How does a small protein grip a surface where oily and charged side chains lie side by side? Nonpolar groups gain from being covered, while charges give up their water reluctantly unless they find a partner. That was the problem posed by a mostly helical site on a nuclear transport factor 2 family protein from Bradyrhizobium.

The target had this sequence: MAQEAIMNAFRRAFTGYENNDRAQLLALMDDAVVFEFPDTVPYGGRYEGLDAYKALWARLYATYYKAFDYDLKRLIDGGDHVVAEVIARAVAKTGQQLDYEQCLVFALRDGRIVHGKVHADTERLCAFLARCELL

The starting design was a minibinder of 66 residues: GLTKDQAEDGIEFASKDIPGFTAANIEEFKKKKSTDEVMALVEKVAPNAKASDAALVRSLADQKYN

This is the structural model for those sequences.
């Protein structure tokens, strides 16, 4: 897939994410994708495989969130990496909302995401979850 | 371990990743009384669902009803 088409696919994935329409993002992921979250959040660590990624998000919606959306601020074309700078909008099970900064770094192989890593304002997220009594 | 309400929310979220589910179908999960009934709805709505996606829903349903 040509690089311009890859960038357009990422743009569609992050602008179409609202209302849990994550199908476009999932379609970019390799079945063997490795995804990482910051160690300091309650679900921090390394998740191996698309199935593990899906299971994680089902658990997050079971335990922490009613909704989790993105506001895409910038998409950076790094060739074999794509960086999405976003404001994440989390709605907790309590109904309380937090907007906080994330930078998602994706490694690509053959036009598919093989590695993803979330960098985030983890202090704001953890304080938010504590205020919601979800820790 | 998930509570029954948490597992129900997980089922609803996981099924949104399966093509063919509508808001109405997702609300039907709340009326089911067993894992078998949940999985019958999945088969009815999405007979071609990826096996691993169906397995995730089954795992969450087991946490709700067991």
């Amino acid at each position: 897939m040509a690089q311009e088409a890859i960038m357009n696919a990422f743009r569609r994935a992050f602008t179409g994410y609202e209302n849990n329409d994550r199908a476009q993002l999932l379609a970019l992921m390799d079945d063997a994708v490795v995804f990482e979250f910051p160690d300091t959040v309650p679900y921090g660590g390394r998740y191996e495989g698309l199935d593990a990624y899906k299971a994680l998000w089902a658990r997050l919606y079971a335990t922490y969130y009613k909704a989790f959306d993105y506001d895409l601020k910038r998409l950076i074309d790094g060739g074999d990496h794509v960086v999405a700078e976003v404001i994440a909008r989390a709605v907790a099970k309590t109904g309380q909302q937090l907007d906080y900064e994330q930078c998602l770094v994706f490694a690509l192989r053959d036009g598919r995401i093989v590695h993803g890593k979330v960098h985030a304002d983890t202090e704001r997220l953890c304080a938010f979850l504590a205020r919601c009594e979800l820790l | 371990g998930l509570t029954k309400d948490q597992a129900e929310d997980g089922i609803e979220f996981a099924s949104k990743d399966i093509p063919g589910f509508t808001a109405a179908n997702i609300e039907e999960f709340k009326k089911k009384k067993s894992t078998d009934e949940v999985m019958a709805l999945v088969e009815k709505v999405a007979p071609n669902a990826k096996a691993s996606d169906a397995a995730l829903v089954r795992s969450l349903a087991d946490q709700k009803y067991n």

However believable they sound, the structures and binding effects here were all computed, never measured. Each mutant was made from, and compared with, the best design up to that point, which I call the working design.

D17N+K50Y left the design a far weaker predicted binder. Beforehand, the binder's Asp17, in helix 1, had rested against target Leu26, and its loop residue Lys50 had formed salt bridges with target Asp31 and Asp51, despite lying near the like charge of target Lys54. The mutant could not be placed reliably on the target, so I had no new contacts to inspect and could not divide the blame.

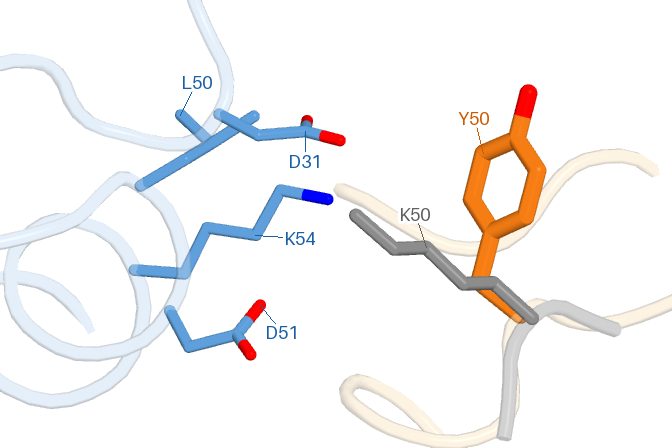
K50Y is laid onto the earlier design's pose, with the old side chain gray, the new one orange, and target Asp31, Leu50, Asp51 and Lys54 blue. Here and below, any dashes link polar atoms that lie close in one sampled model; the description keeps to bonds found in a majority of the models.

The way I saw it, K50F alone was a large loss for predicted binding. Phenylalanine gave up the lysine's salt bridges and found no lasting contact of its own. An unfavorable approach between binder Asp53 and target Asp51 also disappeared, without rescuing the mutant. I inferred that this acidic corner of the target preferred a positive charge to a neutral ring.

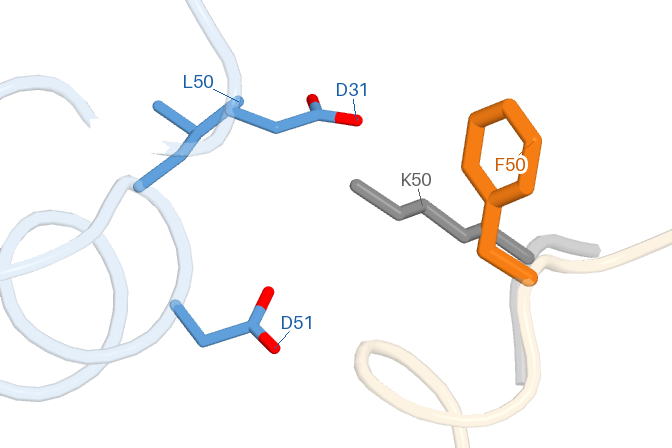
K50F is shown with target Asp31, Leu50 and Asp51.

Provided D9E was present, the binder's hold was predicted to loosen greatly. Yet glutamate kept the salt bridge that Asp9, in binder helix 1, had made with target Lys93, and binder Lys16 gained a hydrogen bond to the backbone of target Asn19. The contacts did not explain why one extra methylene cost so much.

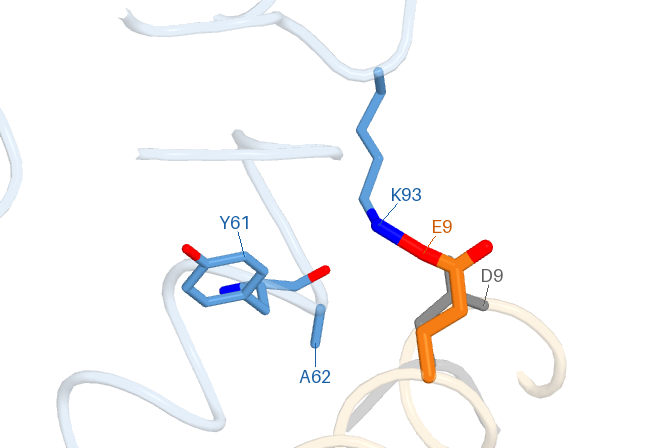
D9E is shown with target Tyr61, Ala62 and Lys93.

F13V, within the binding region, strongly disfavored modelled binding. From helix 1, the binder's Phe13 had nestled against target Arg22, Trp57, Ala58 and Tyr61, a patch offering aromatic and aliphatic surface to a flat ring. With valine, no trustworthy arrangement of the complex emerged. Being hydrophobic was apparently not enough, perhaps because this short, branched side chain lacked the ring's reach and was also less suited to a helix.

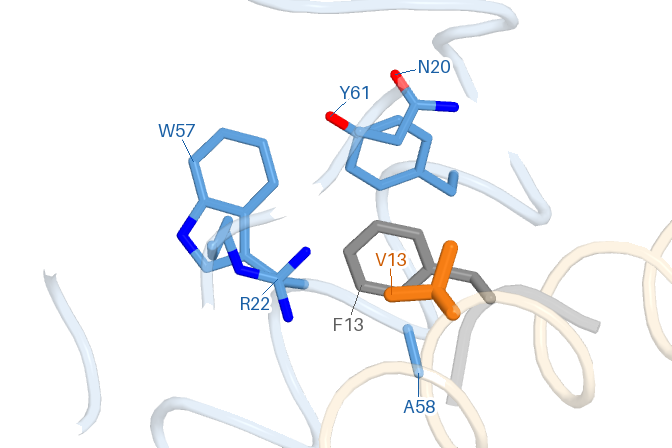
F13V appears among target Asn20, Arg22, Trp57, Ala58 and Tyr61.

S15L left the design a stronger binder in the prediction. Neither the serine nor the leucine at this helix 1 position made steady contact with the target, so the interface offered no direct explanation. Leucine generally favors helices more than serine does, and it may have steadied the binder's own fold. The S15L mutant became the working design.

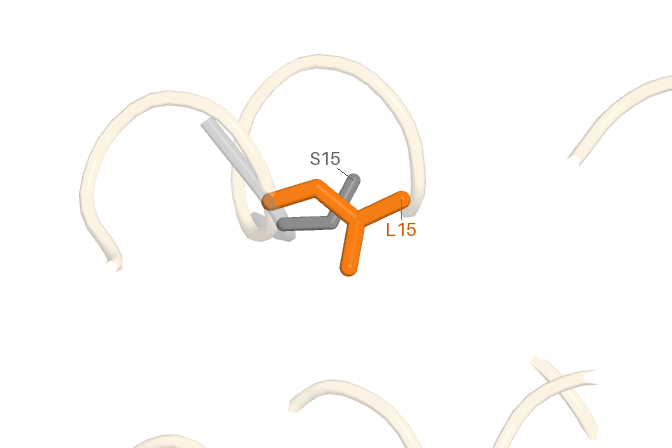
S15L is shown with no target residue near enough to be drawn.

As I read the prediction, Q6N was a loss for binding. Gln6, in binder helix 1, had leaned on target Ala62, whereas the shorter asparagine lay against target Lys93, and the binder shifted on the site. Its Asp9 now touched target Tyr61 and its Lys50 no longer sat near target Lys54, but its Leu2 lost hold of target Ala62. I suspected that glutamine's length had helped seat this end of the binder.

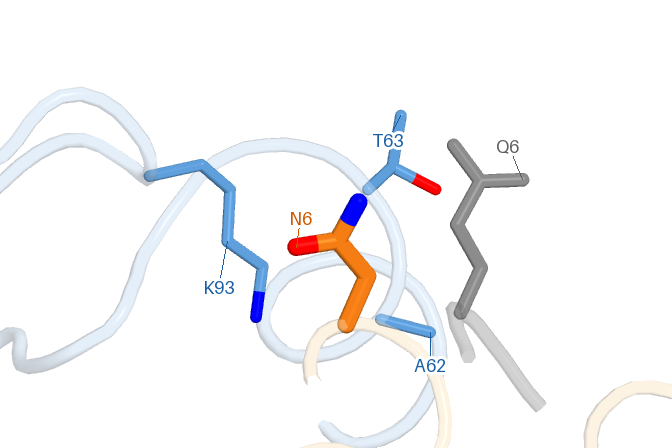
Q6N is shown with target Ala62, Thr63 and Lys93.

With D17N+I18Y present, the binder's grip was expected to slacken sharply. In the working design, Asp17 had a salt bridge to target Arg22 as well as its contact with target Leu26. Asparagine stayed against that leucine but traded the charge pair for hydrogen bonds to the backbone of target Arg22 and Ala23, while binder Lys16 bonded to the backbone of target Asn19. Binder position 18 made no lasting contact as either isoleucine or tyrosine. The missing charge was a reasonable suspect, though the paired mutations could not prove it.

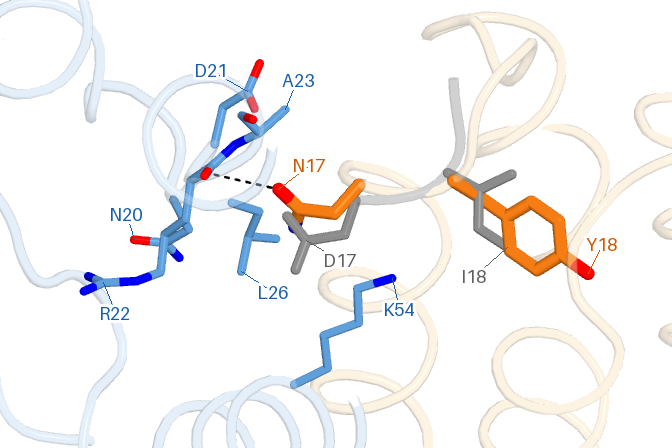
D17N+I18Y appears with target Asn20, Asp21, Arg22, Ala23, Leu26 and Lys54.

I18Y+P19M, within the binder's helix 1, favored predicted binding. Neither original residue had engaged the target steadily, and the methionine did not either. This time, however, the tyrosine lay against target Leu26 and Lys54 and formed a hydrogen bond to that lysine's backbone, while binder Asp17 let go of target Leu26. Tyrosine seemed well suited to the spot, with a ring to cover hydrocarbon and a hydroxyl to meet a polar group. Replacing proline may also have relaxed the helix, so I credited the pair. Both mutations joined S15L in the working design.

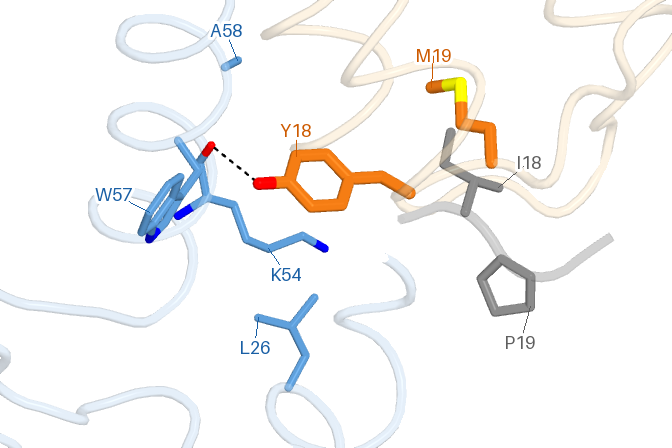
I18Y+P19M is shown with target Leu26, Lys54, Trp57 and Ala58.

D9Y left the design about as good a predicted binder as before. The salt bridge from binder Asp9 to target Lys93 gave way to tyrosine lying against the same lysine. Binder Asp53 and Leu56 picked up packing with target Lys54, and binder Phe13 lost touch with target Arg22. Packing could apparently stand in for the charge pair here, but with no clear gain, the working design kept Asp9.

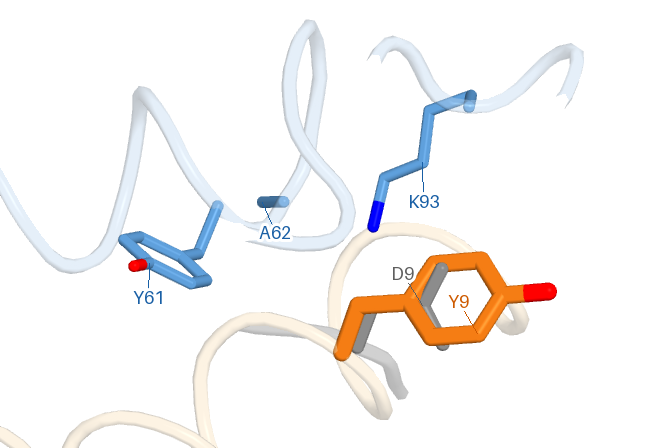
D9Y is shown with target Tyr61, Ala62 and Lys93.

To my eye, Q6F+G10V was a heavy loss for computed binding. Binder Gln6 had rested on target Ala62, and Gly10, a helical turn along, had just grazed target Ala58 and Ala62. The mutant had no dependable placement. Glycine lets helices approach closely, so valine may have wedged them apart, although the bulky phenylalanine could have contributed too.

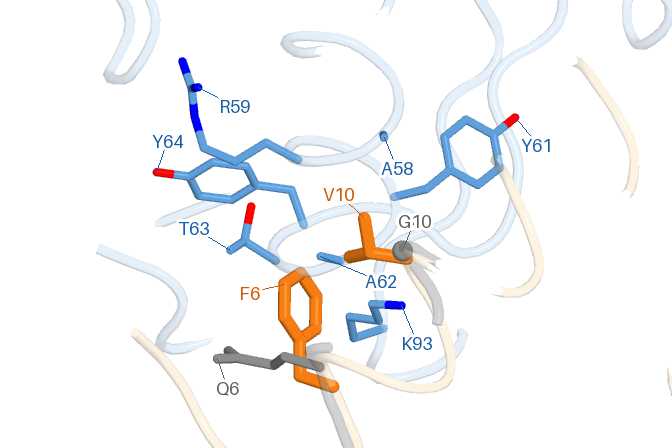
Q6F+G10V is laid onto the earlier design's pose, near target residues including Ala58, Tyr61, Ala62 and Lys93.

Provided Y18D+K50H was present, the modelled hold on the target loosened. Aspartate at binder position 18 formed a salt bridge with target Arg22 and still touched target Lys54, but lacked the tyrosine's backbone hydrogen bond and its contact with target Leu26. Histidine at binder position 50 gave up the lysine's bridge to target Asp51 and found no steady partner. Binder Leu56 gained contact with target Lys54. The new interactions seemingly failed to repay the old, and either mutation might have been responsible.

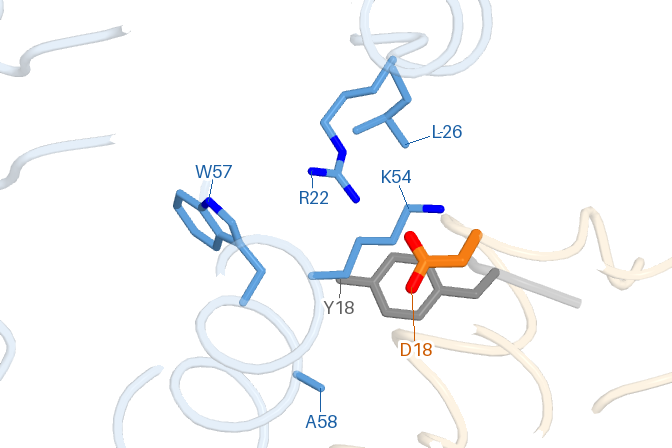
Y18D appears with target Arg22, Leu26, Lys54, Trp57 and Ala58.

L2Q+D9E, within the binding region, weighed heavily against predicted binding. The binder's loop residue Leu2 had covered target Ala62, whereas polar glutamine made no stable contact. Binder Glu9 retained the bridge to target Lys93 and also reached target Lys66. Meanwhile, binder Gln6 moved from target Ala62 to Lys93, and binder Phe13 parted from target Arg22. Uncovering the alanine may have hurt, but D9E had already fared badly alone in an earlier design, so I could not single out L2Q.

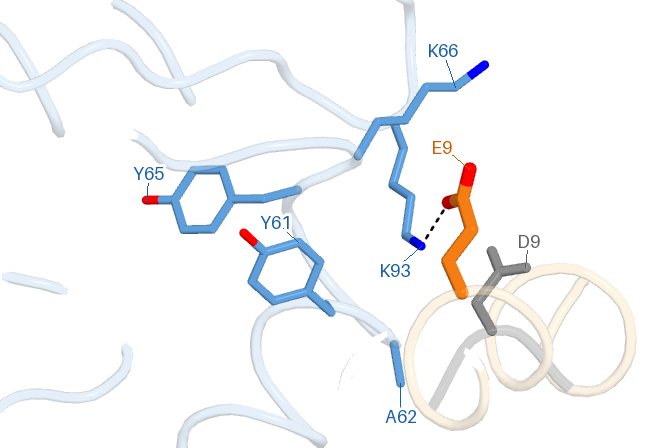
D9E is shown with target Tyr61, Ala62, Tyr65, Lys66 and Lys93.

G10F left the design a much weaker binder by prediction. Where the binder's glycine had only brushed target Ala58 and Ala62, a large ring now needed room, and no convincing complex was found. This mutation stood alone, which strengthened my inference that the light contact at Gly10 reflected a tight fit with little space for a side chain.

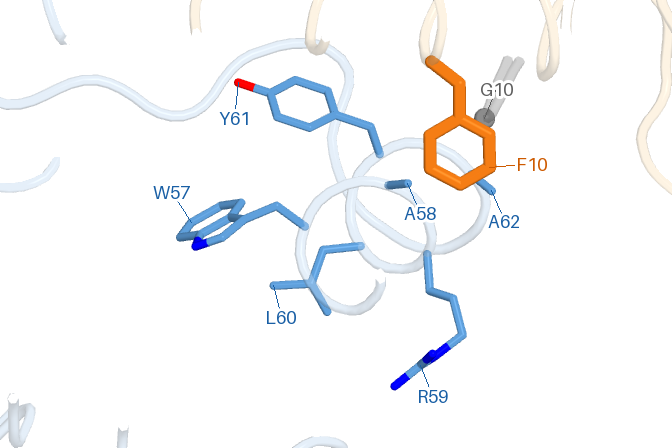
G10F is shown beside the target stretch from Trp57 to Ala62.

The way I saw it, F13S was a loss for modelled binding. Serine kept the contact with target Tyr61 but gave up those with Arg22, Trp57 and Ala58. Binder Asp17 lost its bridge to target Arg22, and binder Asp53 settled against target Lys54 while drawing near the like charge of target Asp51. Removing the ring again seemed costly. Still, the setback was milder than valine's had been in the starting design, so size alone did not account for it.

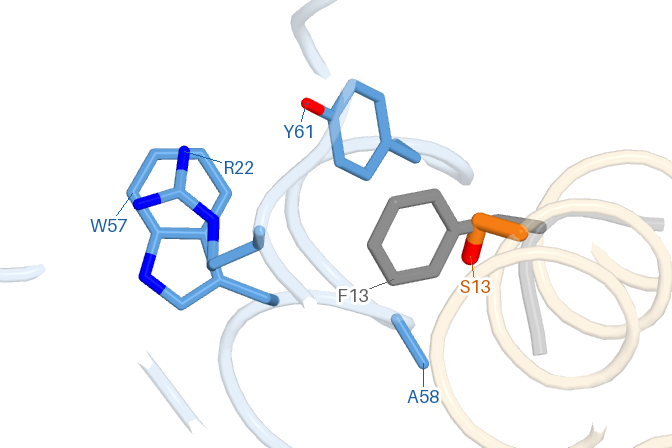
F13S appears among target Arg22, Trp57, Ala58 and Tyr61.

Once L2I+F13W was present, the binder's hold was predicted to weaken greatly. Isoleucine only skimmed target Ala62 and Thr63, where leucine had sat against the alanine. Tryptophan met the same target residues as phenylalanine, and binder Asp53 added packing against target Lys54. Such modest changes hardly explained so large a drop. The bigger ring may have fitted poorly, or the looser contact at binder position 2 may have mattered.

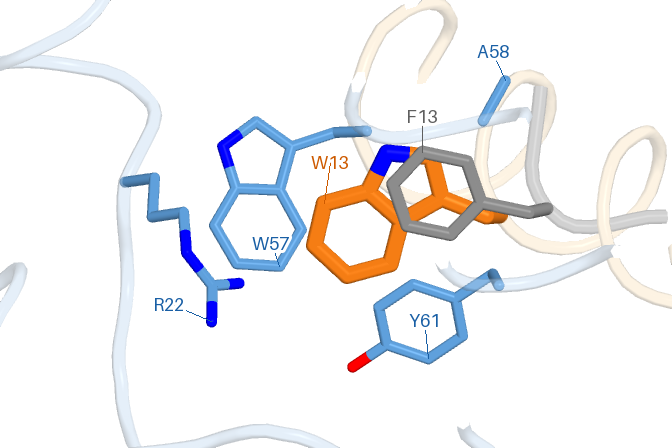
F13W appears among target Arg22, Trp57, Ala58 and Tyr61.

F13K+Y18W, within the binding region, strongly disfavored computed binding. It replaced both the binder ring that had met target Trp57 and Tyr61 and the one that had met target Leu26 and Lys54, and no reliable pose remained. Lysine would have brought a charge to a largely nonpolar patch beside target Arg22, while tryptophan was bulkier than tyrosine and lacked its hydroxyl. Either could have done the damage.

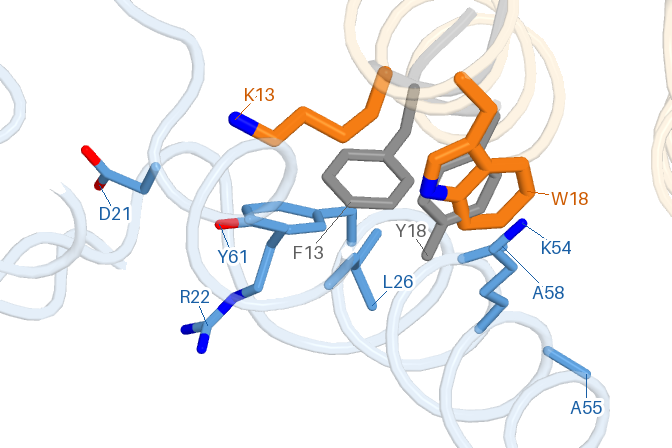
F13K+Y18W is shown with target residues including Arg22, Leu26, Lys54, Ala58 and Tyr61.

The best design overall therefore carried S15L+I18Y+P19M. It was predicted to bind far better than the starting design, and its interface was modelled with confidence.

Its sequence was: GLTKDQAEDGIEFALKDYMGFTAANIEEFKKKKSTDEVMALVEKVAPNAKASDAALVRSLADQKYN

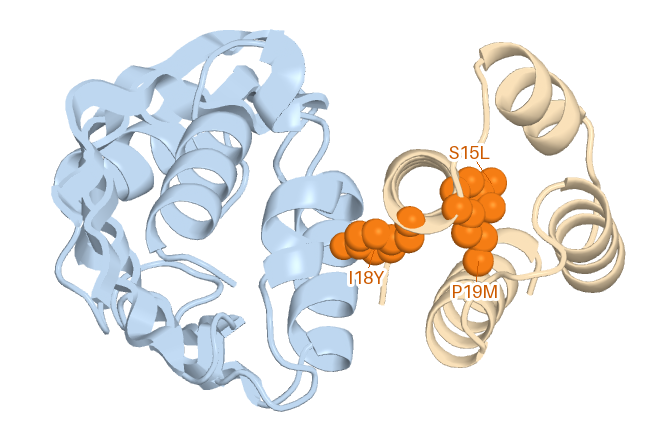
The whole final complex is shown with the target pale blue, the binder pale orange, and the side chains that differ from the start as orange spheres.

So what did this target want from a binder? The predictions favored aromatic packing from helix 1, with phenylalanine at binder position 13 against target Arg22, Trp57, Ala58 and Tyr61, and tyrosine at position 18 against target Leu26 and Lys54, hydrogen bonded to the lysine's backbone. That tyrosine paid off in company with binder Met19, which, like the helpful Leu15, made no steady target contact. The predictions also favored keeping binder Gly10 at the close approach to the target, with Leu2 and Gln6 covering target Ala62.

Around this packing, the favored design matched charges, pairing binder Lys50 with target Asp51, binder Asp17 with target Arg22, and binder Asp9 with target Lys93, although tyrosine served about as well at position 9. Binder Ser52, Asp53 and Leu56 met target Asp51, Lys54 and Ala55 respectively, but were never varied. The predictions argued against bulk at binder position 10, against replacing Phe13 or stripping the charge from Lys50, and against assuming that a conservative mutation was safe, since both D9E and Q6N lost ground over a single methylene.